How do you hold on to a protein surface where greasy side chains sit among backbone groups that need hydrogen bonds? A binder has to cover the first without leaving the second unpaired. That is the problem at our site on toluene monooxygenase from the Terrabacteria group, a patch of strands and loops.

Here is the target, possibly a single domain: MPTSTSGQKSTASRQRPRGQKEVRMPDPQPVPINAKFDDDFVTQLVVVLNTDTMREVAIKVAQHVVGKRVPKRDADMAVRYQGRVLSADMTVAEAGIAPLQNVYVDWVEKGVTP

And here is our starting minibinder: GFEIDIEVEKETYDEGSSVYLLEADAKAEIYDEEFKVNIQILEYEGKLYAHGHLKYNNKYYSLGDINVADNFDEIYEEEFELAIELFEELIQ

Predicted starting complex, target first:
């Protein structure tokens, strides 16, 4: 029925032009890191992508640790690099995290502020 | 016997880098104490990096970083066995 989609298909030219690519987007590249998770004793090798956000980095690191050496907690996680807590939406590339550098993932809870 | 669980991540990227990450978890029970070994081997930019970790008697130990051979597939079994032997020597 045209009522639901008669929102003017001609104005739907708003759609992205077909055949147009975002040509400048580089392929994701691997960045192995030495990651240490909160309450863990060990630093583990974890492979992340330069396009991963800190949120995604935290999840990937946690997959190696949580439920194995560290109990799962109902808490958020944050990434710390070179002494700074990074924004969850920042990418590995934006943070300047280089291969094989130390990266820390901490649980986020009240009273943990140093 | 050891109980061994092996996970492998393999990725090939267009800039000529291949990444292989192998993680092996092995465990055994000795005198009712749990003995666990975690070994990670990473191939990155044609070099191998290895981490080894041991849990025994509620304590954790690290073997540190080990440079290994260039051929990840051929040394997998030998380097794994060697890492286990090193851990066994540490728990004397």
């Amino acid at each position: 029925m045209p009522t639901s989609t008669s929102g003017q298909k001609s104005t739907a030219s708003r759609q992205r032009p077909r055949g147009q690519k975002e040509v400048r987007m580089p392929d994701p590249q691997p960045v192995p890191i030495n990651a240490k998770f909160d309450d863990d004793f060990v630093t583990q090798l974890v492979v992340v992508l330069n396009t991963d956000t800190m949120r995604e980095v935290a999840i990937k690191v946690a997959q190696h640790v949580v439920g194995k050496r560290v109990p799962k907690r109902d808490a958020d996680m944050a990434v710390r690099y070179q002494g700074r807590v990074l924004s969850a939406d920042m990418t590995v590339a934006e943070a300047g995290i280089a291969p094989l550098q130390n990266v820390y993932v901490d649980w986020v809870e009240k009273g943990v502020t140093p | 016997g050891f109980e061994i669980d092996i996970e492998v991540e393999k990725e090939t990227y267009d800039e000529g880098s291949s990444v292989y990450l192998l993680e092996a978890d092995a465990k055994a029970e000795i005198y009712d104490e749990e003995f666990k070994v975690n070994i990670q081997i990473l191939e990155y930019e044609g070099k191998l990096y290895a981490h080894g970790h041991l849990k025994y008697n509620n304590k954790y130990y690290s073997l540190g970083d080990i440079n290994v051979a260039d051929n990840f597939d051929e040394i997998y079994e030998e380097e794994f066995e060697l890492a286990i032997e090193l851990f066994e020597e540490l728990i004397q």

Every complex we discuss is modelled, and every binding outcome is predicted rather than measured. Substitutions are always in the binder, and each variant is built on the current lead.

## Variant 1

We begin with E to H at position 9, Y to S at 13 and Y to L at 44. Only Y44, on strand 3, has steady contacts, against target P32 and P99. The predicted effect on binding is unfavorable. No reliable pose emerges. Aromatic rings stack well on prolines, so losing this one may matter.

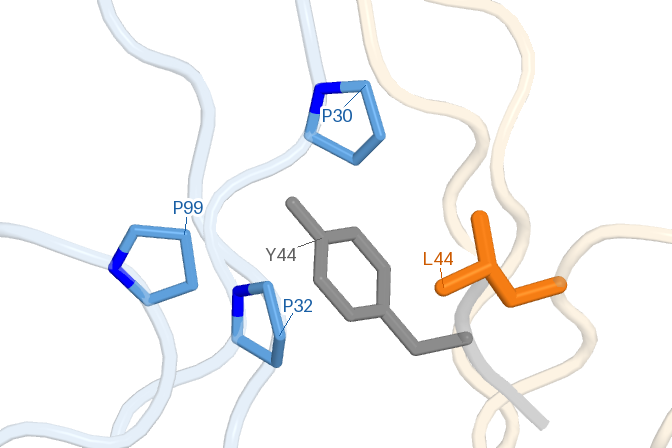
Y to L at position 44, overlaid on the earlier pose near target P30, P32 and P99, with the old side chain gray, the new orange and the target's residues blue. Dashes in these pictures mark polar contacts in a single prediction; the description keeps to bonds found in a majority of the models.

## Variant 2

Next come E to T at position 9, Y to F at 13 and Q to S at 40. Of these, only Q40, on strand 3, engages the target, touching Q44 and hydrogen-bonding to the L45 backbone. With these substitutions, we expect a less stable complex. Its geometry is uncertain, but serine may be too short to reach that backbone.

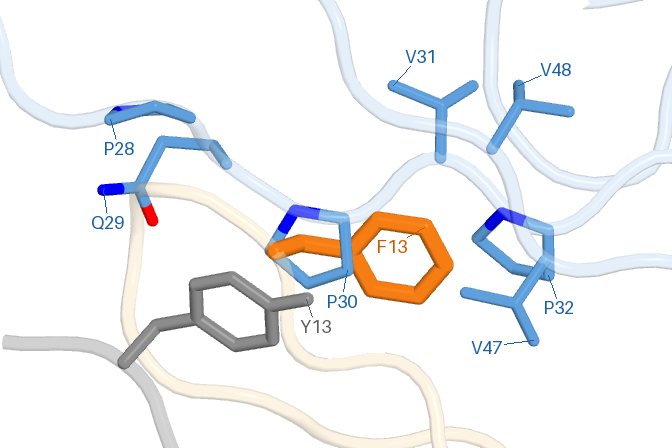
Y to F at position 13, overlaid on the earlier pose near target P30 and V47.

## Variant 3

Now take E to Q at position 15, a loop residue without steady contacts, and Y to T at 49, where strand 4 meets target L100. Predicted affinity goes down. The model cannot place the binder confidently; perhaps threonine covers too little of that leucine.

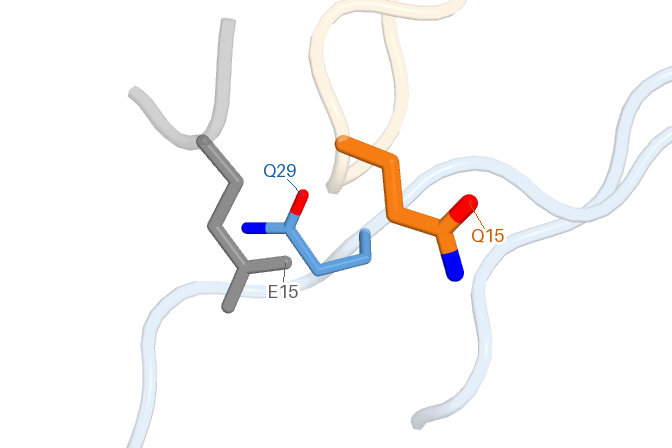
E to Q at position 15, overlaid on the earlier pose near target Q29.

## Variant 4

Here we have Y to F at position 13, H to N at 53 and A to L at 83, in the helix. Only H53, on strand 4, steadily touches the target, at V42. So, against the current lead, the variant is predicted to bind more weakly. Without a dependable pose, the cause stays open.

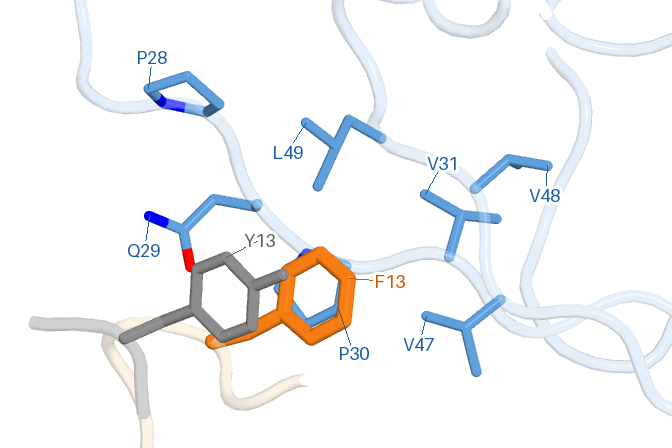
Y to F at position 13, overlaid on the earlier pose near target P30 and V47.

## Variant 5

Consider L to F at position 42, on strand 3, where leucine rests against target P32 and L45. The calculation suggests poorer binding. No clear pose results, and I suspect the ring is too bulky for this space.

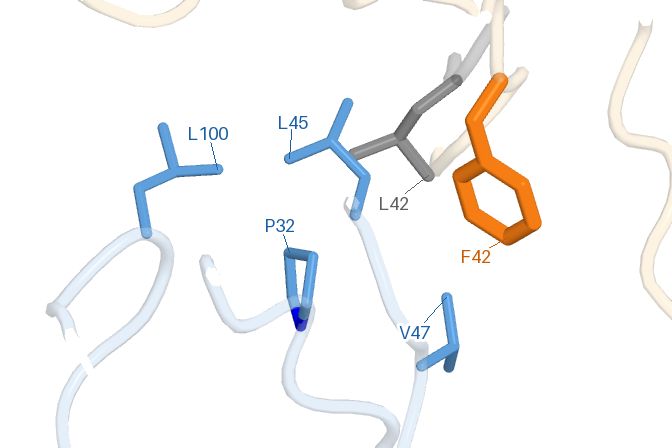
L to F at position 42, near target P32 and L45.

## Variant 6

This variant combines F to Y at position 2, H to Q at 51 and Y to G at 60. F2 has no steady partner. H51, on strand 4, touches target T43 and L45 and hydrogen-bonds to the T43 backbone, while Y60, on strand 5, meets target F41.

The predicted effect is strongly favorable, and all three carry forward. Q51 keeps the backbone bond and adds one to target N34, G60 only grazes target F41, and Y2 stays unengaged. Glutamine's amide, both donor and acceptor, plausibly helps by bridging two partners, though its contribution is not isolated.

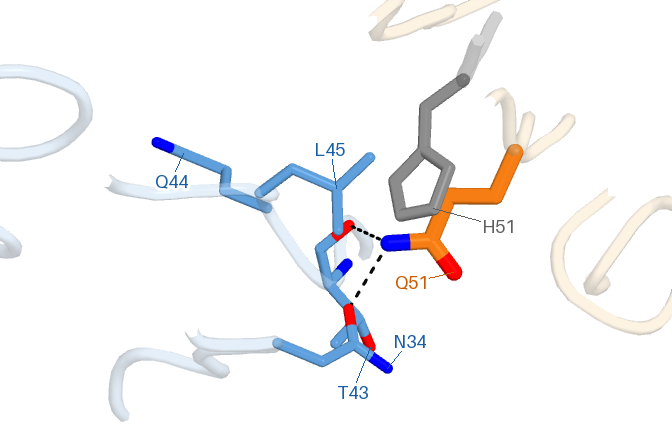
H to Q at position 51, near target N34 and T43.

## Variant 7

Now come S to W at position 17, Q to N at 51 and H to M at 53. S17 brushes target V47, and Q51 makes its bridge. H53 now touches target F41, V42 and T43, hydrogen-bonding to the T43 backbone. Given these substitutions, the modelled complex is far less stable. Its pose is unresolved; shorter asparagine may fail to span the bridge.

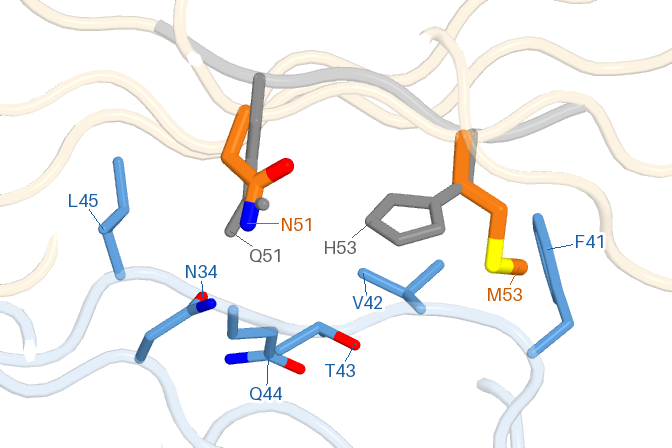
Q to N at position 51 and H to M at 53, overlaid on the earlier pose near target N34, F41 and T43.

## Variant 8

Try E to D at position 15, now against target P30, with H to R at 53, against target F41 through T43. Predicted affinity falls sharply. We get no trustworthy pose, but flexible, charged arginine may replace a compact ring poorly.

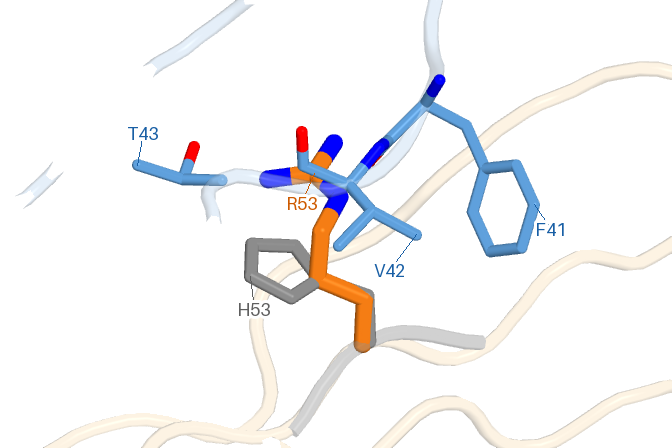
H to R at position 53, overlaid on the earlier pose near target F41, V42 and T43.

## Variant 9

Next are Y to M at position 44, which covers target P30, P32 and P99, and H to T at 53, beside target F41 through T43. Compared with the current lead, computed binding is far weaker. No pose is convincing, and either lost ring could be responsible.

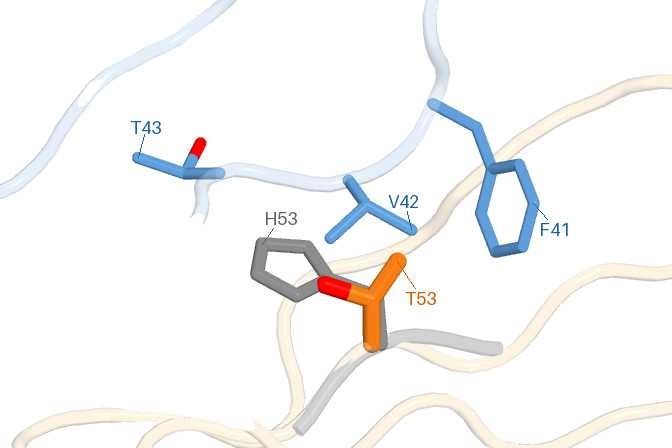
H to T at position 53, overlaid on the earlier pose near target F41, V42 and T43.

## Variant 10

What about E to Y at position 11 and Q to F at 51? E11, on strand 1, hydrogen-bonds to target H64, and Q51 to target N34 and T43. Modelling suggests much poorer binding. The placement is uncertain, but phenylalanine cannot make glutamine's hydrogen bonds, which probably contributes.

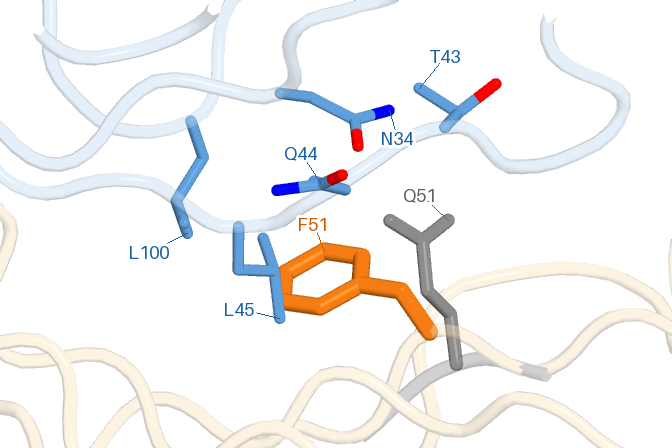
Q to F at position 51, overlaid on the earlier pose near target N34 and T43.

## Variant 11

Take Y to M at position 13, Q to V at 40 and L to I at 54. The old residues touch target V47, Q44 and, faintly, F41, respectively. The predicted effect is unfavorable. M13 keeps its contact, V40 meets target L45, and I54 has no steady partner. Q51 gains hydrogen bonds, but H53 lets go of target T43, a loss that may outweigh them.

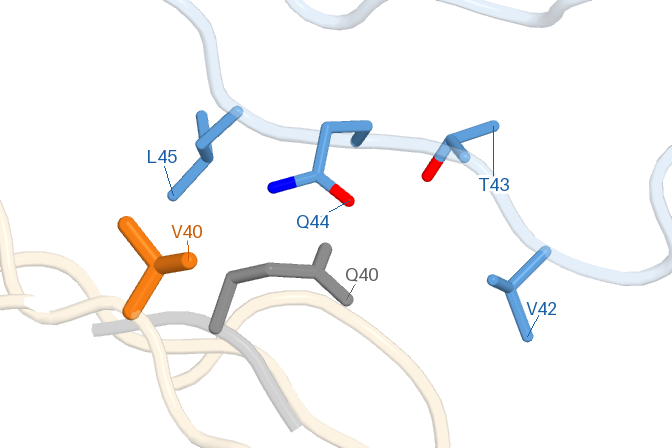
Q to V at position 40, near target Q44 and L45.

## Variant 12

Now we pair E to D at position 23, on strand 2, with Y to F at 44. E23 forms a salt bridge with target R69, and Y44 covers the target's prolines. With both substitutions, we expect a more stable complex, and this becomes the current lead. D23 loses the salt bridge, while F44 retains target P30 and P32. The hydroxyl appears dispensable, but these contacts do not explain the gain.

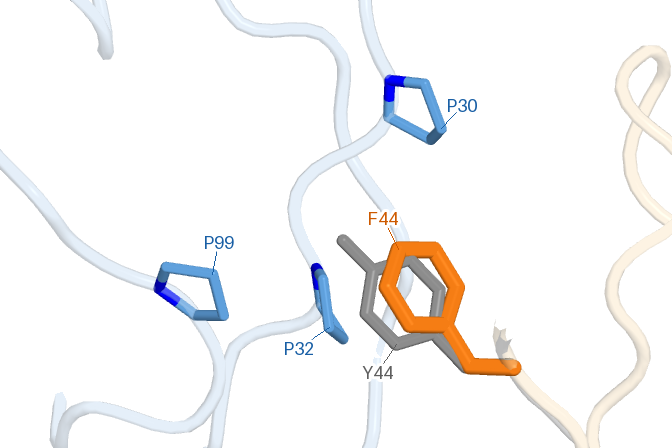
Y to F at position 44, near target P30, P32 and P99.

## Variant 13

Here are E to L at position 11 and E to K at 15. E11 hydrogen-bonds to target H64; E15 currently has no steady partner. Predicted affinity drops steeply. Neither new residue engages, and the binder shifts, with S17 and S18 meeting target V47 as H53 releases target T43. The lost bonds or the more positive charge may be responsible.

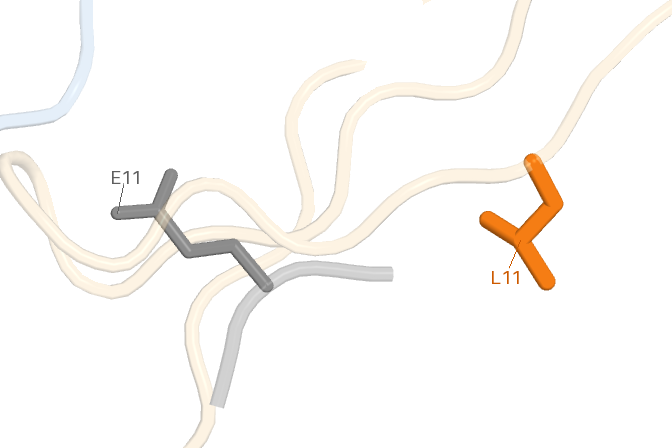
E to L at position 11, with the old binder overlaid on the new pose and no target residue near enough to draw.

## Variant 14

Consider L to V at position 42, where leucine touches target P32. Against the current lead, this variant is predicted to bind far more weakly. Valine reaches target P32 and L45, but Q51 loses its bond to target N34, and Q40 its bond to the target's T43 backbone. Leucine may set the spacing those polar neighbours need.

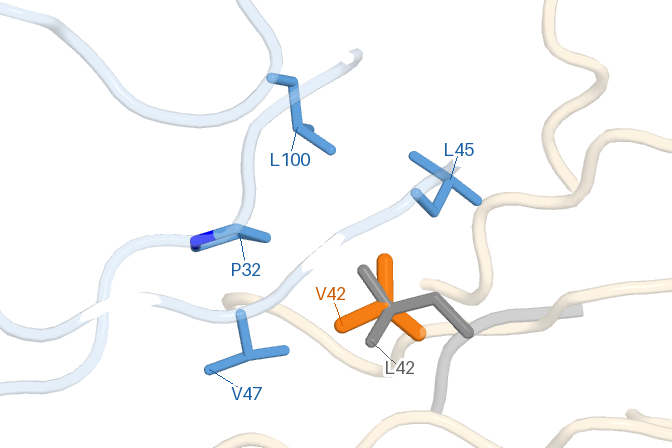
L to V at position 42, near target P32 and L45.

## Variant 15

Next is H to Y at position 53, where histidine lies against target F41 through T43 and bonds to the T43 backbone. The calculation suggests better binding, so tyrosine carries forward. The pose shifts: Y53 keeps target F41 and V42, and trades T43 for packing and a hydrogen bond with R69. F44 also regains target P99. Tyrosine's ring and polar tip seem to suit this mixed patch.

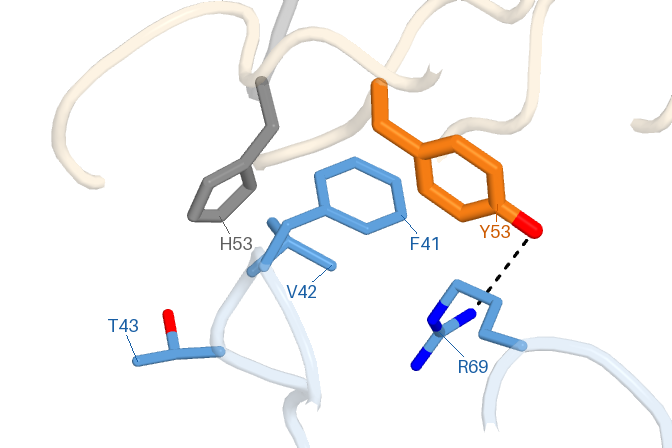
H to Y at position 53, near target F41, V42, T43 and R69.

## Variant 16

Now take S to N at position 17, N to E at 67 and I to V at 75. Only S17, on strand 2, has a steady contact, with target P30. The predicted effect is unfavorable. N17 keeps that contact, and the others remain unengaged. Some bonds form elsewhere, but Y53 loses its hydrogen bond to target R69 and Q51 one to target T43, so the cost may be indirect.

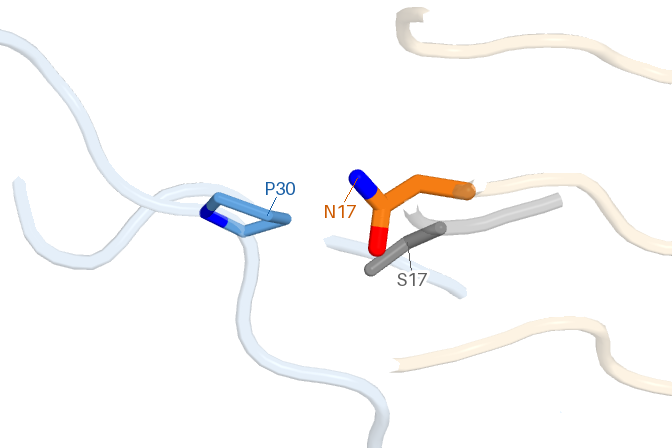
S to N at position 17, near target P30.

## Variant 17

Try D to M at position 14, which skims target P30, and L to E at 42, against target P32. With this pair, the modelled complex is far less stable. No firm pose emerges; burying a carboxylate among nonpolar side chains is probably costly.

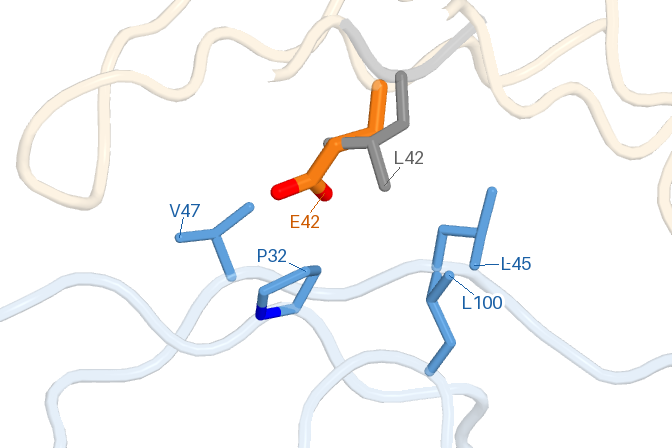
L to E at position 42, overlaid on the earlier pose near target P32 and L45.

## Variant 18

Here we combine Q to E at position 51, Y to W at 53 and G to N at 60. Q51 bonds to target N34 and T43, Y53 meets target F41, V42 and R69, and G60 grazes target F41. Predicted affinity goes far down. The pose is unreliable, but charged glutamate lacks glutamine's donor and bulkier tryptophan lacks tyrosine's hydroxyl, and either could matter.

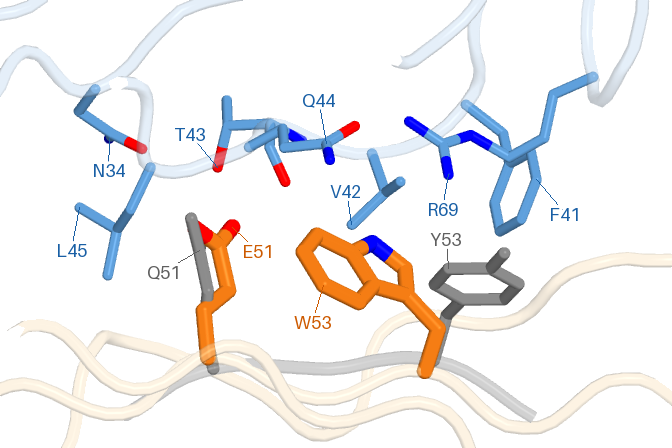
Q to E at position 51 and Y to W at 53, overlaid on the earlier pose near target N34, T43 and R69.

## What this target wants

The best design overall is variant 15, predicted to bind far better than the start, with a confidently modelled interface. It carries Y2, D23, F44, Q51, Y53 and G60.

Its sequence is: GYEIDIEVEKETYDEGSSVYLLDADAKAEIYDEEFKVNIQILEFEGKLYAQGYLKYNNKGYSLGDINVADNFDEIYEEEFELAIELFEELIQ

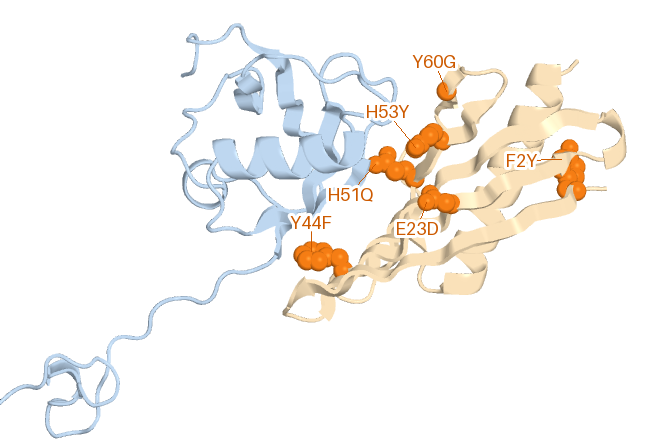
The whole final complex, with the target pale blue, the binder pale orange and side chains that differ from the start as orange spheres.

The predictions favor an interface carried by binder strands 3 and 4. For packing, they favor leucine at 42 against target P32, an aromatic ring at 44 over the target's prolines, and tyrosine at 49 against target L100. For hydrogen bonding, they favor glutamines at 40 and 51, reaching the target's L45 backbone, N34 and T43. Tyrosine at 53 does both jobs, covering target F41 and V42 while bonding to R69.

Only positions 42 and 53 are tested alone, so the other preferences are more tentative. With that caution, the predictions argue against enlarging, shrinking or charging the leucine at 42, removing the rings at 44, 49 or 53, giving up the glutamines, or replacing the glutamate at 11 with a hydrophobic side chain.